The target is a helix-turn-helix transcriptional regulator from Actinomycetes, possibly a single domain of it.

Target sequence: MTIEPASGRHLVGILLAAYGLTAREREICLEVMTGHSTAAIADRLSISPHTVQDHLKAAFTKVGVRSRGELVATLRPDDPTAKP

The binder is a nanobody, numbered sequentially rather than by an antibody scheme.

Starting sequence: DVQLVESGGGLVQAGGSLRLSCAASGFTFGDYVMYWGRQAPGKGREWVSGINYNGGQTAYASSVKGRFTISRDNAKNTLYLQMNNLKPEDTALYYCVKAPNSRSDRNSRDRFRSYWGQGTQVTVSS

Backbone model:
Amino acid sequence: MTIEPASGRHLVGILLAAYGLTAREREICLEVMTGHSTAAIADRLSISPHTVQDHLKAAFTKVGVRSRGELVATLRPDDPTAKP
Amino acid sequence: DVQLVESGGGLVQAGGSLRLSCAASGFTFGDYVMYWGRQAPGKGREWVSGINYNGGQTAYASSVKGRFTISRDNAKNTLYLQMNNLKPEDTALYYCVKAPNSRSDRNSRDRFRSYWGQGTQVTVSS
């Protein structure tokens, strides 16, 4: 049994809500998880890249990470076949 | 060593209730976001509910919202899931999950890894 990409996005949404992110912070983090750049996220959400960065900085603080890479690593669901 | 031991599962009729417990040890429980996950027969794992460090914020999958309540008791190192109005589609192996990346795990080689317990079976008969 494996977690599929679509169910992984749903699970990330649950994780993000548990960290106390705002709705906008959650939207932006989900876009990061799919691999979109700051510029692409800004375009998709019709906001400035600076606004995207501000939301990411707030999200980083709430999750306890310092970078996009750490955010992705923290929020990626584990492979269910991996050992604990 | 991180240990997560789930209990409280069993066989219950539809409309019934169960309370799951997860006894946690081997880490500072109050520093971690905790989750319940489940895996139904023939399906992939899905996350059910999550709770922040002090219990002040919770999240639920839409399929369980209004029926399930997650809680924690940091003094007892225990995570709970109250499951009400159970349905046959809730039948699954339920897992306690320690989220990665706590405020205290910054230098741990396990900082990006979730830990899943062995699970407790919940079977809801129609």

The site combines helical target residues, including Leu15, Ala18, Tyr19, Glu70 and Thr74, with the Gly64–Arg66 loop and the tail from Arg76 onward. All structures and binding effects described here are computed, and none is an experimental measurement.

## Mutant 1

Ser114Arg alters CDR3 of the starting design, whose placement is too uncertain to assign contacts. Predicted affinity increases, and the mutant becomes the incumbent. Arg114 forms a salt bridge with target Asp78 and hydrogen-bonds to the target backbone at Thr74 and Arg76. Its long, cationic side chain probably anchors the binder to groups that serine cannot span.

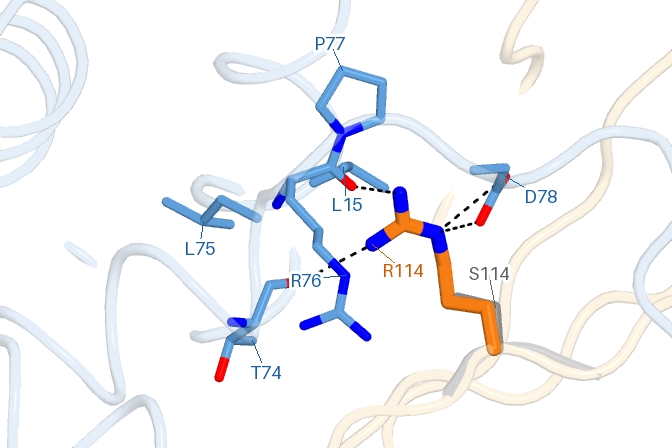
Ser114Arg near target Thr74, Arg76 and Asp78, with the old side chain gray, the new one orange and target residues blue. These views use one predicted model apiece and draw its polar contacts as dashes; the description keeps to bonds found in a majority of the models.

## Mutant 2

Pro100Asp replaces a proline that rests on target Thr74 and hydrogen-bonds through its backbone to target Tyr19; Asn101Leu replaces a residue grazing target Val63–Val65 and Thr74. The mutant greatly underperforms in silico and cannot be placed reliably. Loss of proline's rigidity may contribute, though the two effects are not separated.

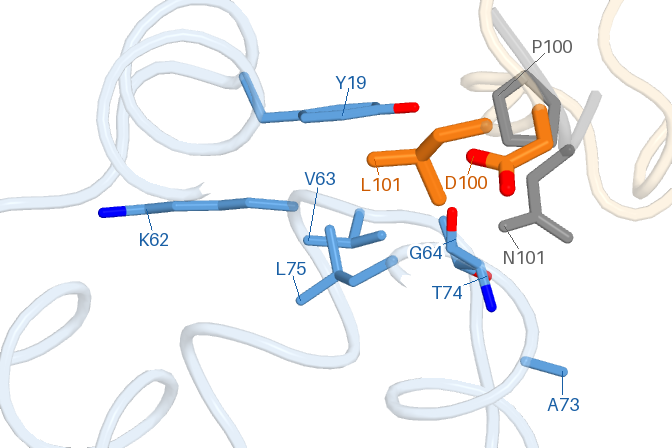
Pro100Asp and Asn101Leu laid onto the earlier pose, near target Tyr19, Gly64 and Thr74.

## Mutant 3

Tyr53Pro and Arg106Pro accompany the reversion Arg114Ser. Binder Tyr53 grazes target Tyr19, Lys62 and Val63, Arg106 lies near the like-charged target Arg66, and Arg114 pairs with target Asp78. The combination is computed to be unfavorable. No dependable pose remains, consistent with losing the arginine anchor, although the prolines could also distort their loops.

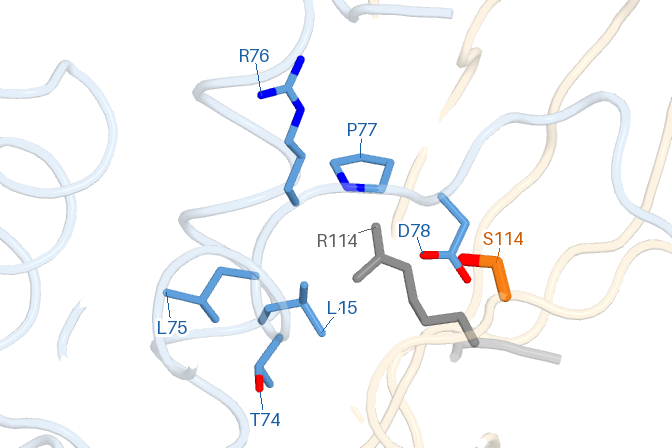
Arg114Ser beside target Thr74, Arg76 and Asp78.

## Mutant 4

Tyr53Leu and Asn101Ser change residues in marginal contact around target Val63, while Ala59Phe enlarges a CDR2 residue lying against target Ala17. Predicted affinity decreases sharply, and the binding mode becomes uncertain. Phenylalanine may be hard to accommodate beside the helix, but no mutation is isolated.

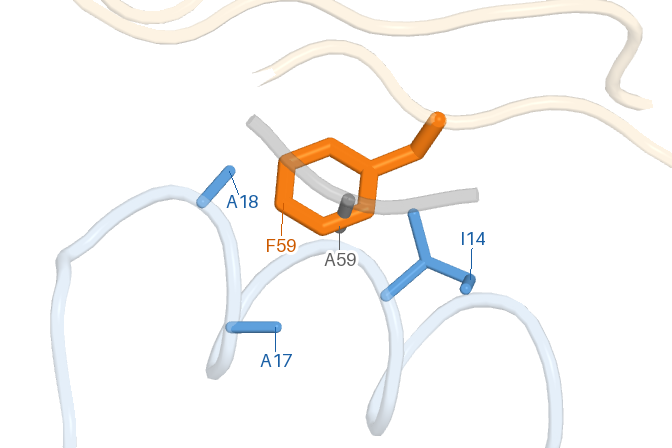
Ala59Phe beside target Ile14, Ala17 and Ala18.

## Mutant 5

Asn52Gly and Gln57Asn shorten CDR2 residues that respectively brush target Ala18 and rest on target Gly20. The mutant outperforms the incumbent in silico, and both mutations are kept. Asn57 now meets target Ala18 as well as Gly20, while binder Ala59 leaves target Ala17. Smaller residues may let CDR2 settle closer to the helix end.

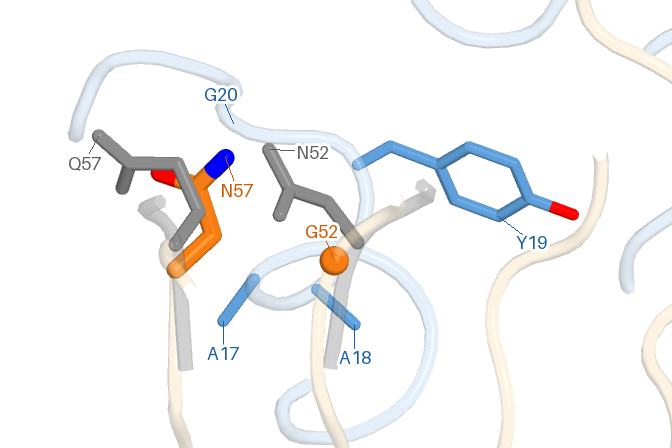
Asn52Gly and Gln57Asn near target Ala18 and Gly20.

## Mutant 6

Arg113Ser removes a CDR3 charge that has no persistent target contact. Predicted affinity decreases. Serine also lacks a partner, but the pose shifts: binder Tyr35 and Trp47 lose interactions with target Leu15, and binder Trp116 loses its hydrogen bond to target Asp78. Arg113 may therefore support the interface indirectly.

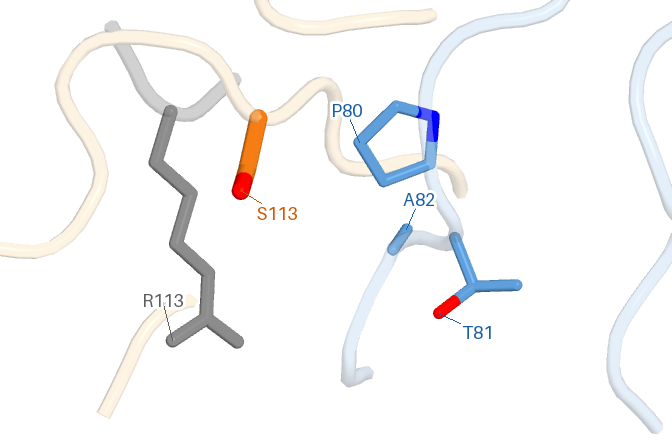
Arg113Ser with target Pro80, Thr81 and Ala82.

## Mutant 7

Ile51Asp changes a CDR2 residue skimming target Ala18, and Asn101Ala removes a side chain now hydrogen-bonded to target Thr74. The pair is computed to be unfavorable. Ala101 contacts target Thr74 and makes a backbone hydrogen bond to target Tyr19, but the interactions lost in mutant 6 disappear again. A charge at the usually inward-facing position 51 may unsettle the nanobody.

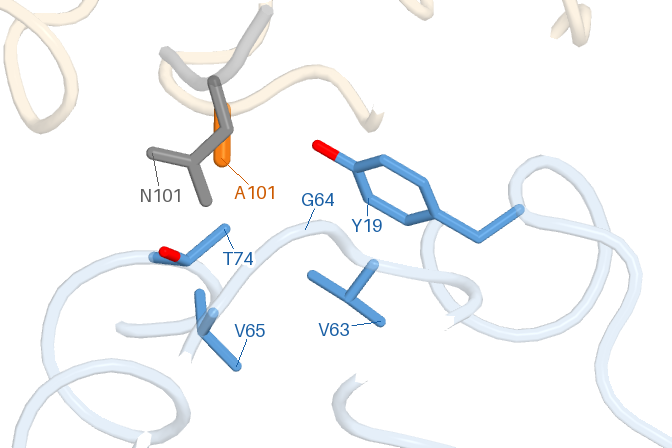
Asn101Ala among target Tyr19, Gly64 and Thr74.

## Mutant 8

Tyr35Ile replaces a CDR1 residue that lies against target Leu15 and hydrogen-bonds to its backbone; Ala99Met extends a CDR3 residue that just reaches target Tyr19. Predicted affinity increases, and both are carried forward. In a shifted pose, both new side chains contact target Leu15, suggesting a better hydrophobic fit. Binder Tyr53 also engages target Tyr19 and the Lys62 backbone, although some contacts elsewhere are lost.

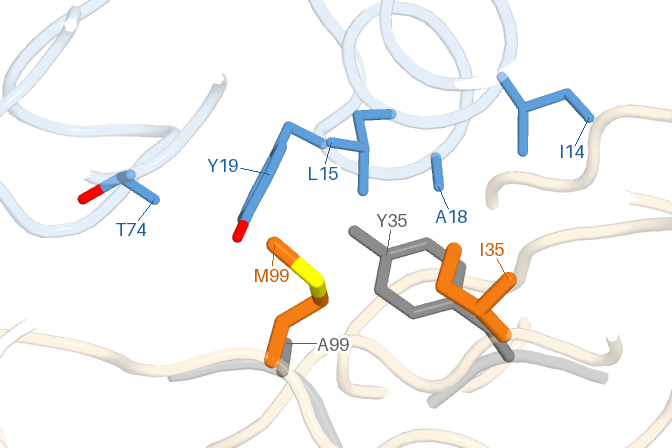
Tyr35Ile and Ala99Met around target Leu15 and Tyr19.

## Mutant 9

Ile51Val and Thr58Ser trim CDR2 residues grazing target Ala18 and Ala17, respectively, and Arg111Asp reverses a CDR3 charge paired with target Glu70. The mutant outperforms in silico and becomes the incumbent. Val51 remains peripheral, and neither Ser58 nor Asp111 holds a target contact. Framework Trp47 and Trp116 gain packing against target Asp78 and Pro84, respectively. The old salt bridge appears dispensable, but contacts at the mutated positions do not explain the gain.

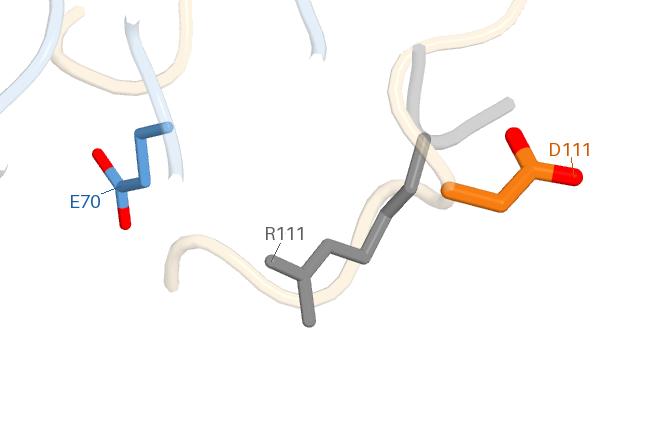
Arg111Asp with target Glu70.

## Mutant 10

Gly50Lys, Met99Tyr and Arg103Ser are combined. Binder Gly50 skims target Ile14 and Ala18, Met99 contacts target Leu15 and Thr74, and Arg103 packs along and hydrogen-bonds to the target Gly64–Arg66 loop. The set is computed to be strongly unfavorable, with no reliable pose. Crowding at positions 50 and 99 and lost loop packing are both plausible causes.

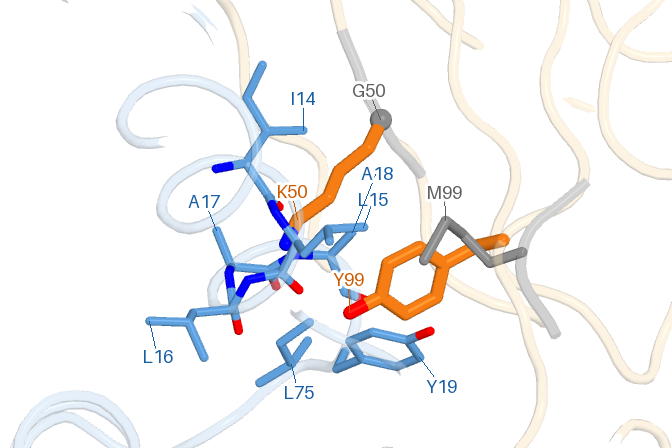
Gly50Lys and Met99Tyr laid onto the earlier pose, near target Ile14, Leu15 and Ala18.

## Mutant 11

Tyr53Met, Met99Leu and Ser102Arg alter, respectively, packing against target Tyr19 and Lys62, packing against target Leu15 and Thr74, and hydrogen bonds to target Gly64, Arg66 and Glu70. Predicted affinity decreases steeply, and the pose shifts. Met53 only grazes target Lys62, Leu99 exchanges target Thr74 for Tyr19, and Arg102 sits against target Arg66. Charge repulsion and the loss of serine's hydroxyl probably contribute.

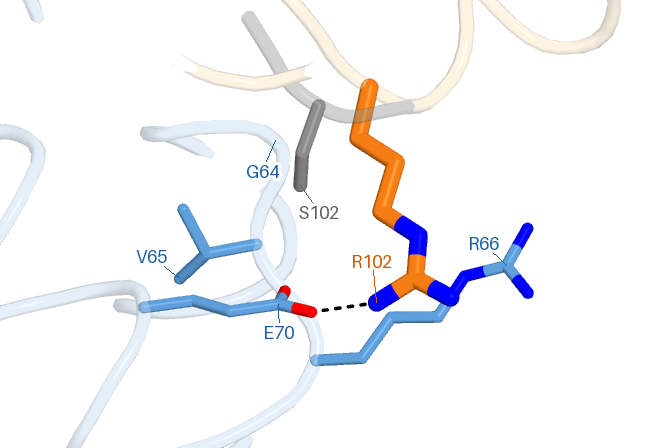
Ser102Arg beside target Gly64, Arg66 and Glu70.

## Mutant 12

Ala59Pro changes a residue touching target Ile14; Phe112Val removes a CDR3 ring lying on target Glu70 and Ala73. The mutant underperforms in silico by a wide margin. Pro59 adds contact with target Ala17 and Ala18, but Val112 retains only target Ala73 and loses the backbone hydrogen bond to target Arg76. Valine may be too small for this surface, though proline could also strain CDR2.

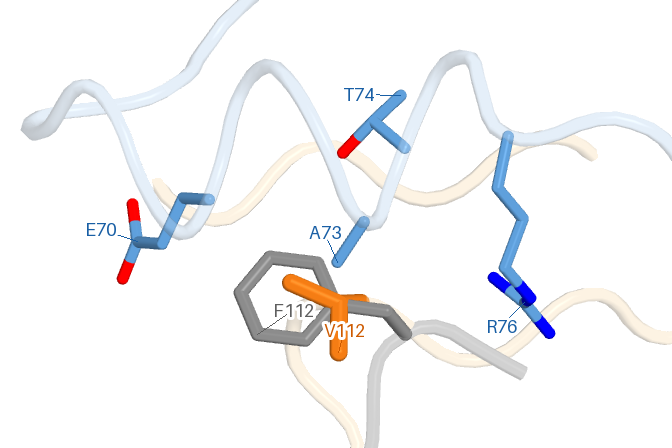
Phe112Val near target Glu70, Ala73 and Arg76.

## Mutant 13

Pro100Ala replaces a residue now only lightly touching target Tyr19 and Thr74. This single mutation is computed to be highly unfavorable. Ala100 makes no lasting contact, binder Met99 leaves target Thr74, and binder Ser102 loses its backbone pairing with target Gly64. The salt bridge from framework Arg45 to target Asp78 also disappears. Proline likely holds CDR3 in shape, a role that new hydrogen bonds from binder Asn101 do not seem to replace.

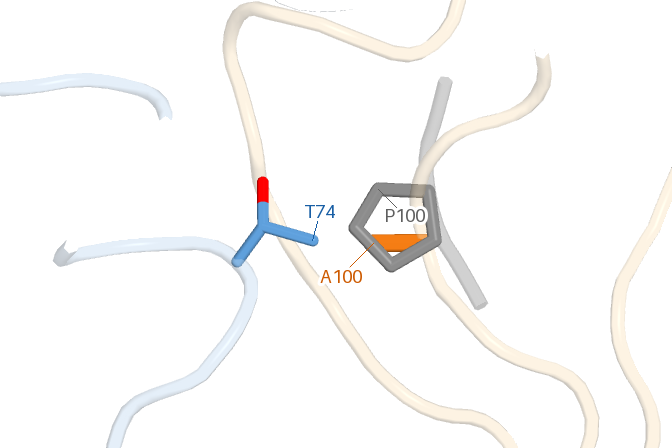
Pro100Ala beside target Thr74.

## Mutant 14

Pro100Ala recurs with Ser108Arg, at a CDR3 position without a stable target partner. Predicted affinity again decreases greatly relative to the incumbent. Neither new residue engages the target steadily, the pose shifts, and binder Arg45 and Trp47 release target Asp78. Proline loss could suffice to explain this, leaving the effect of Arg108 unclear.

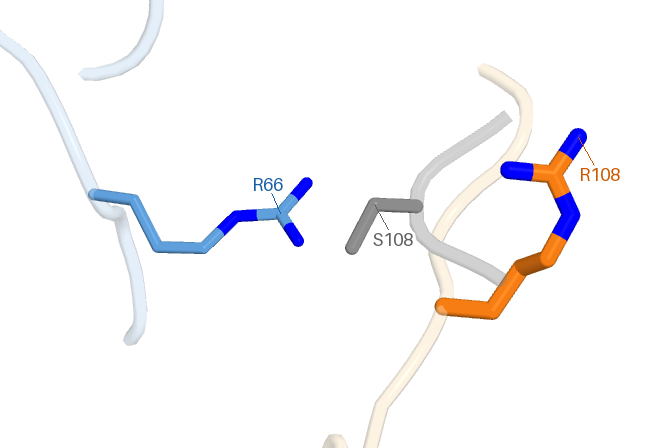
Ser108Arg with target Arg66.

## Mutant 15

Ala59Phe enlarges the residue against target Ile14, and Arg103Ile replaces the side chain running along target Gly64–Arg66. In silico, the mutant underperforms severely. Phe59 additionally reaches target Leu15, whereas Ile103 loses target Arg66 and the hydrogen bond to the target Val65 backbone. Framework contacts with the target tail are also lost. Either added bulk or the missing hydrogen-bond donor could be responsible.

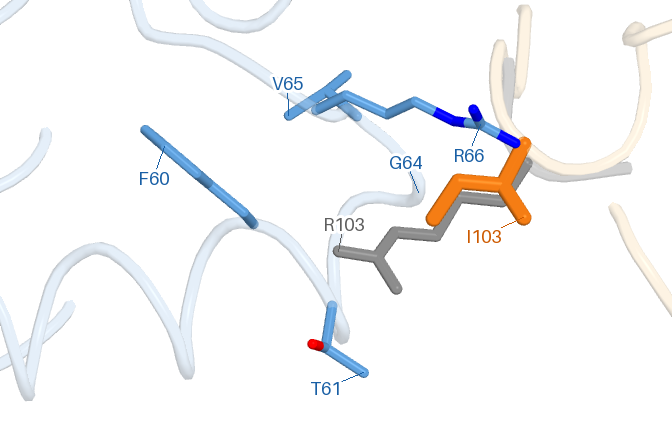
Arg103Ile along target Gly64, Val65 and Arg66.

## Mutant 16

Met99Ala reverts the side chain spanning target Leu15 and Thr74. Predicted affinity decreases. Ala99 merely brushes target Leu15 and Tyr19, and binder Tyr53 and Ser102 lose hydrogen bonds, although binder Pro100 and Asn101 gain others. The reversion isolates a contribution from methionine, probably through filling the space between the target helices.

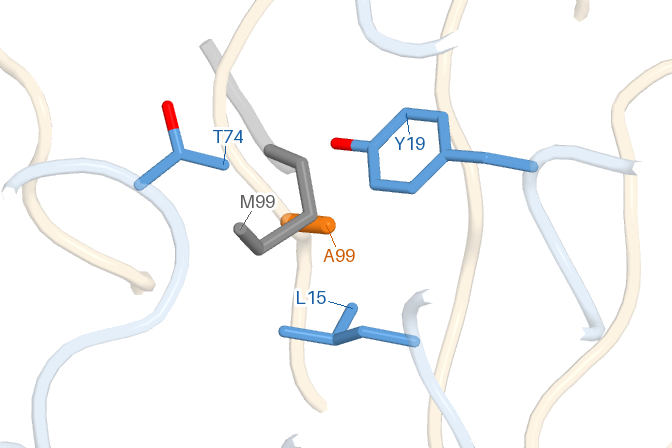
Met99Ala among target Leu15, Tyr19 and Thr74.

## Final design and target preferences

Mutant 9 is the best design overall and far outperforms the start in silico, with a confidently predicted interface. It carries Tyr35Ile, Ile51Val, Asn52Gly, Gln57Asn, Thr58Ser, Ala99Met, Arg111Asp and Ser114Arg.

Final sequence: DVQLVESGGGLVQAGGSLRLSCAASGFTFGDYVMIWGRQAPGKGREWVSGVGYNGGNSAYASSVKGRFTISRDNAKNTLYLQMNNLKPEDTALYYCVKMPNSRSDRNSRDDFRRYWGQGTQVTVSS

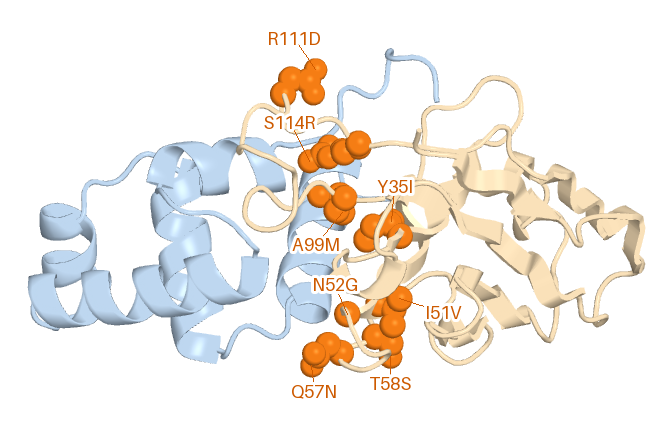
The final complex, with the target pale blue, the binder pale orange and side chains differing from the start as orange spheres.

The predictions most directly favor arginine at binder position 114, for target Asp78 and the nearby backbone, and a long, flexible hydrophobe, methionine, at 99, for target Leu15 and Thr74. Single mutations also support keeping binder Pro100 and Arg113 despite their sparse contacts.

Evidence elsewhere comes from combined mutations and is less certain. It favors an aliphatic Ile35 against target Leu15, an aromatic Tyr53 against target Tyr19, and compact residues at 52, 57 and 59 along that helix. In CDR3, it favors a small, polar Ser102 and a long, hydrogen-bonding Arg103 at the target Gly64–Arg66 loop, with the Phe112 ring over target Glu70 and Ala73. The predictions argue against bulk at binder positions 50 and 59, an acid at 51, a positive charge at 102, and changes that pull framework Arg45 and Trp47 away from the target tail.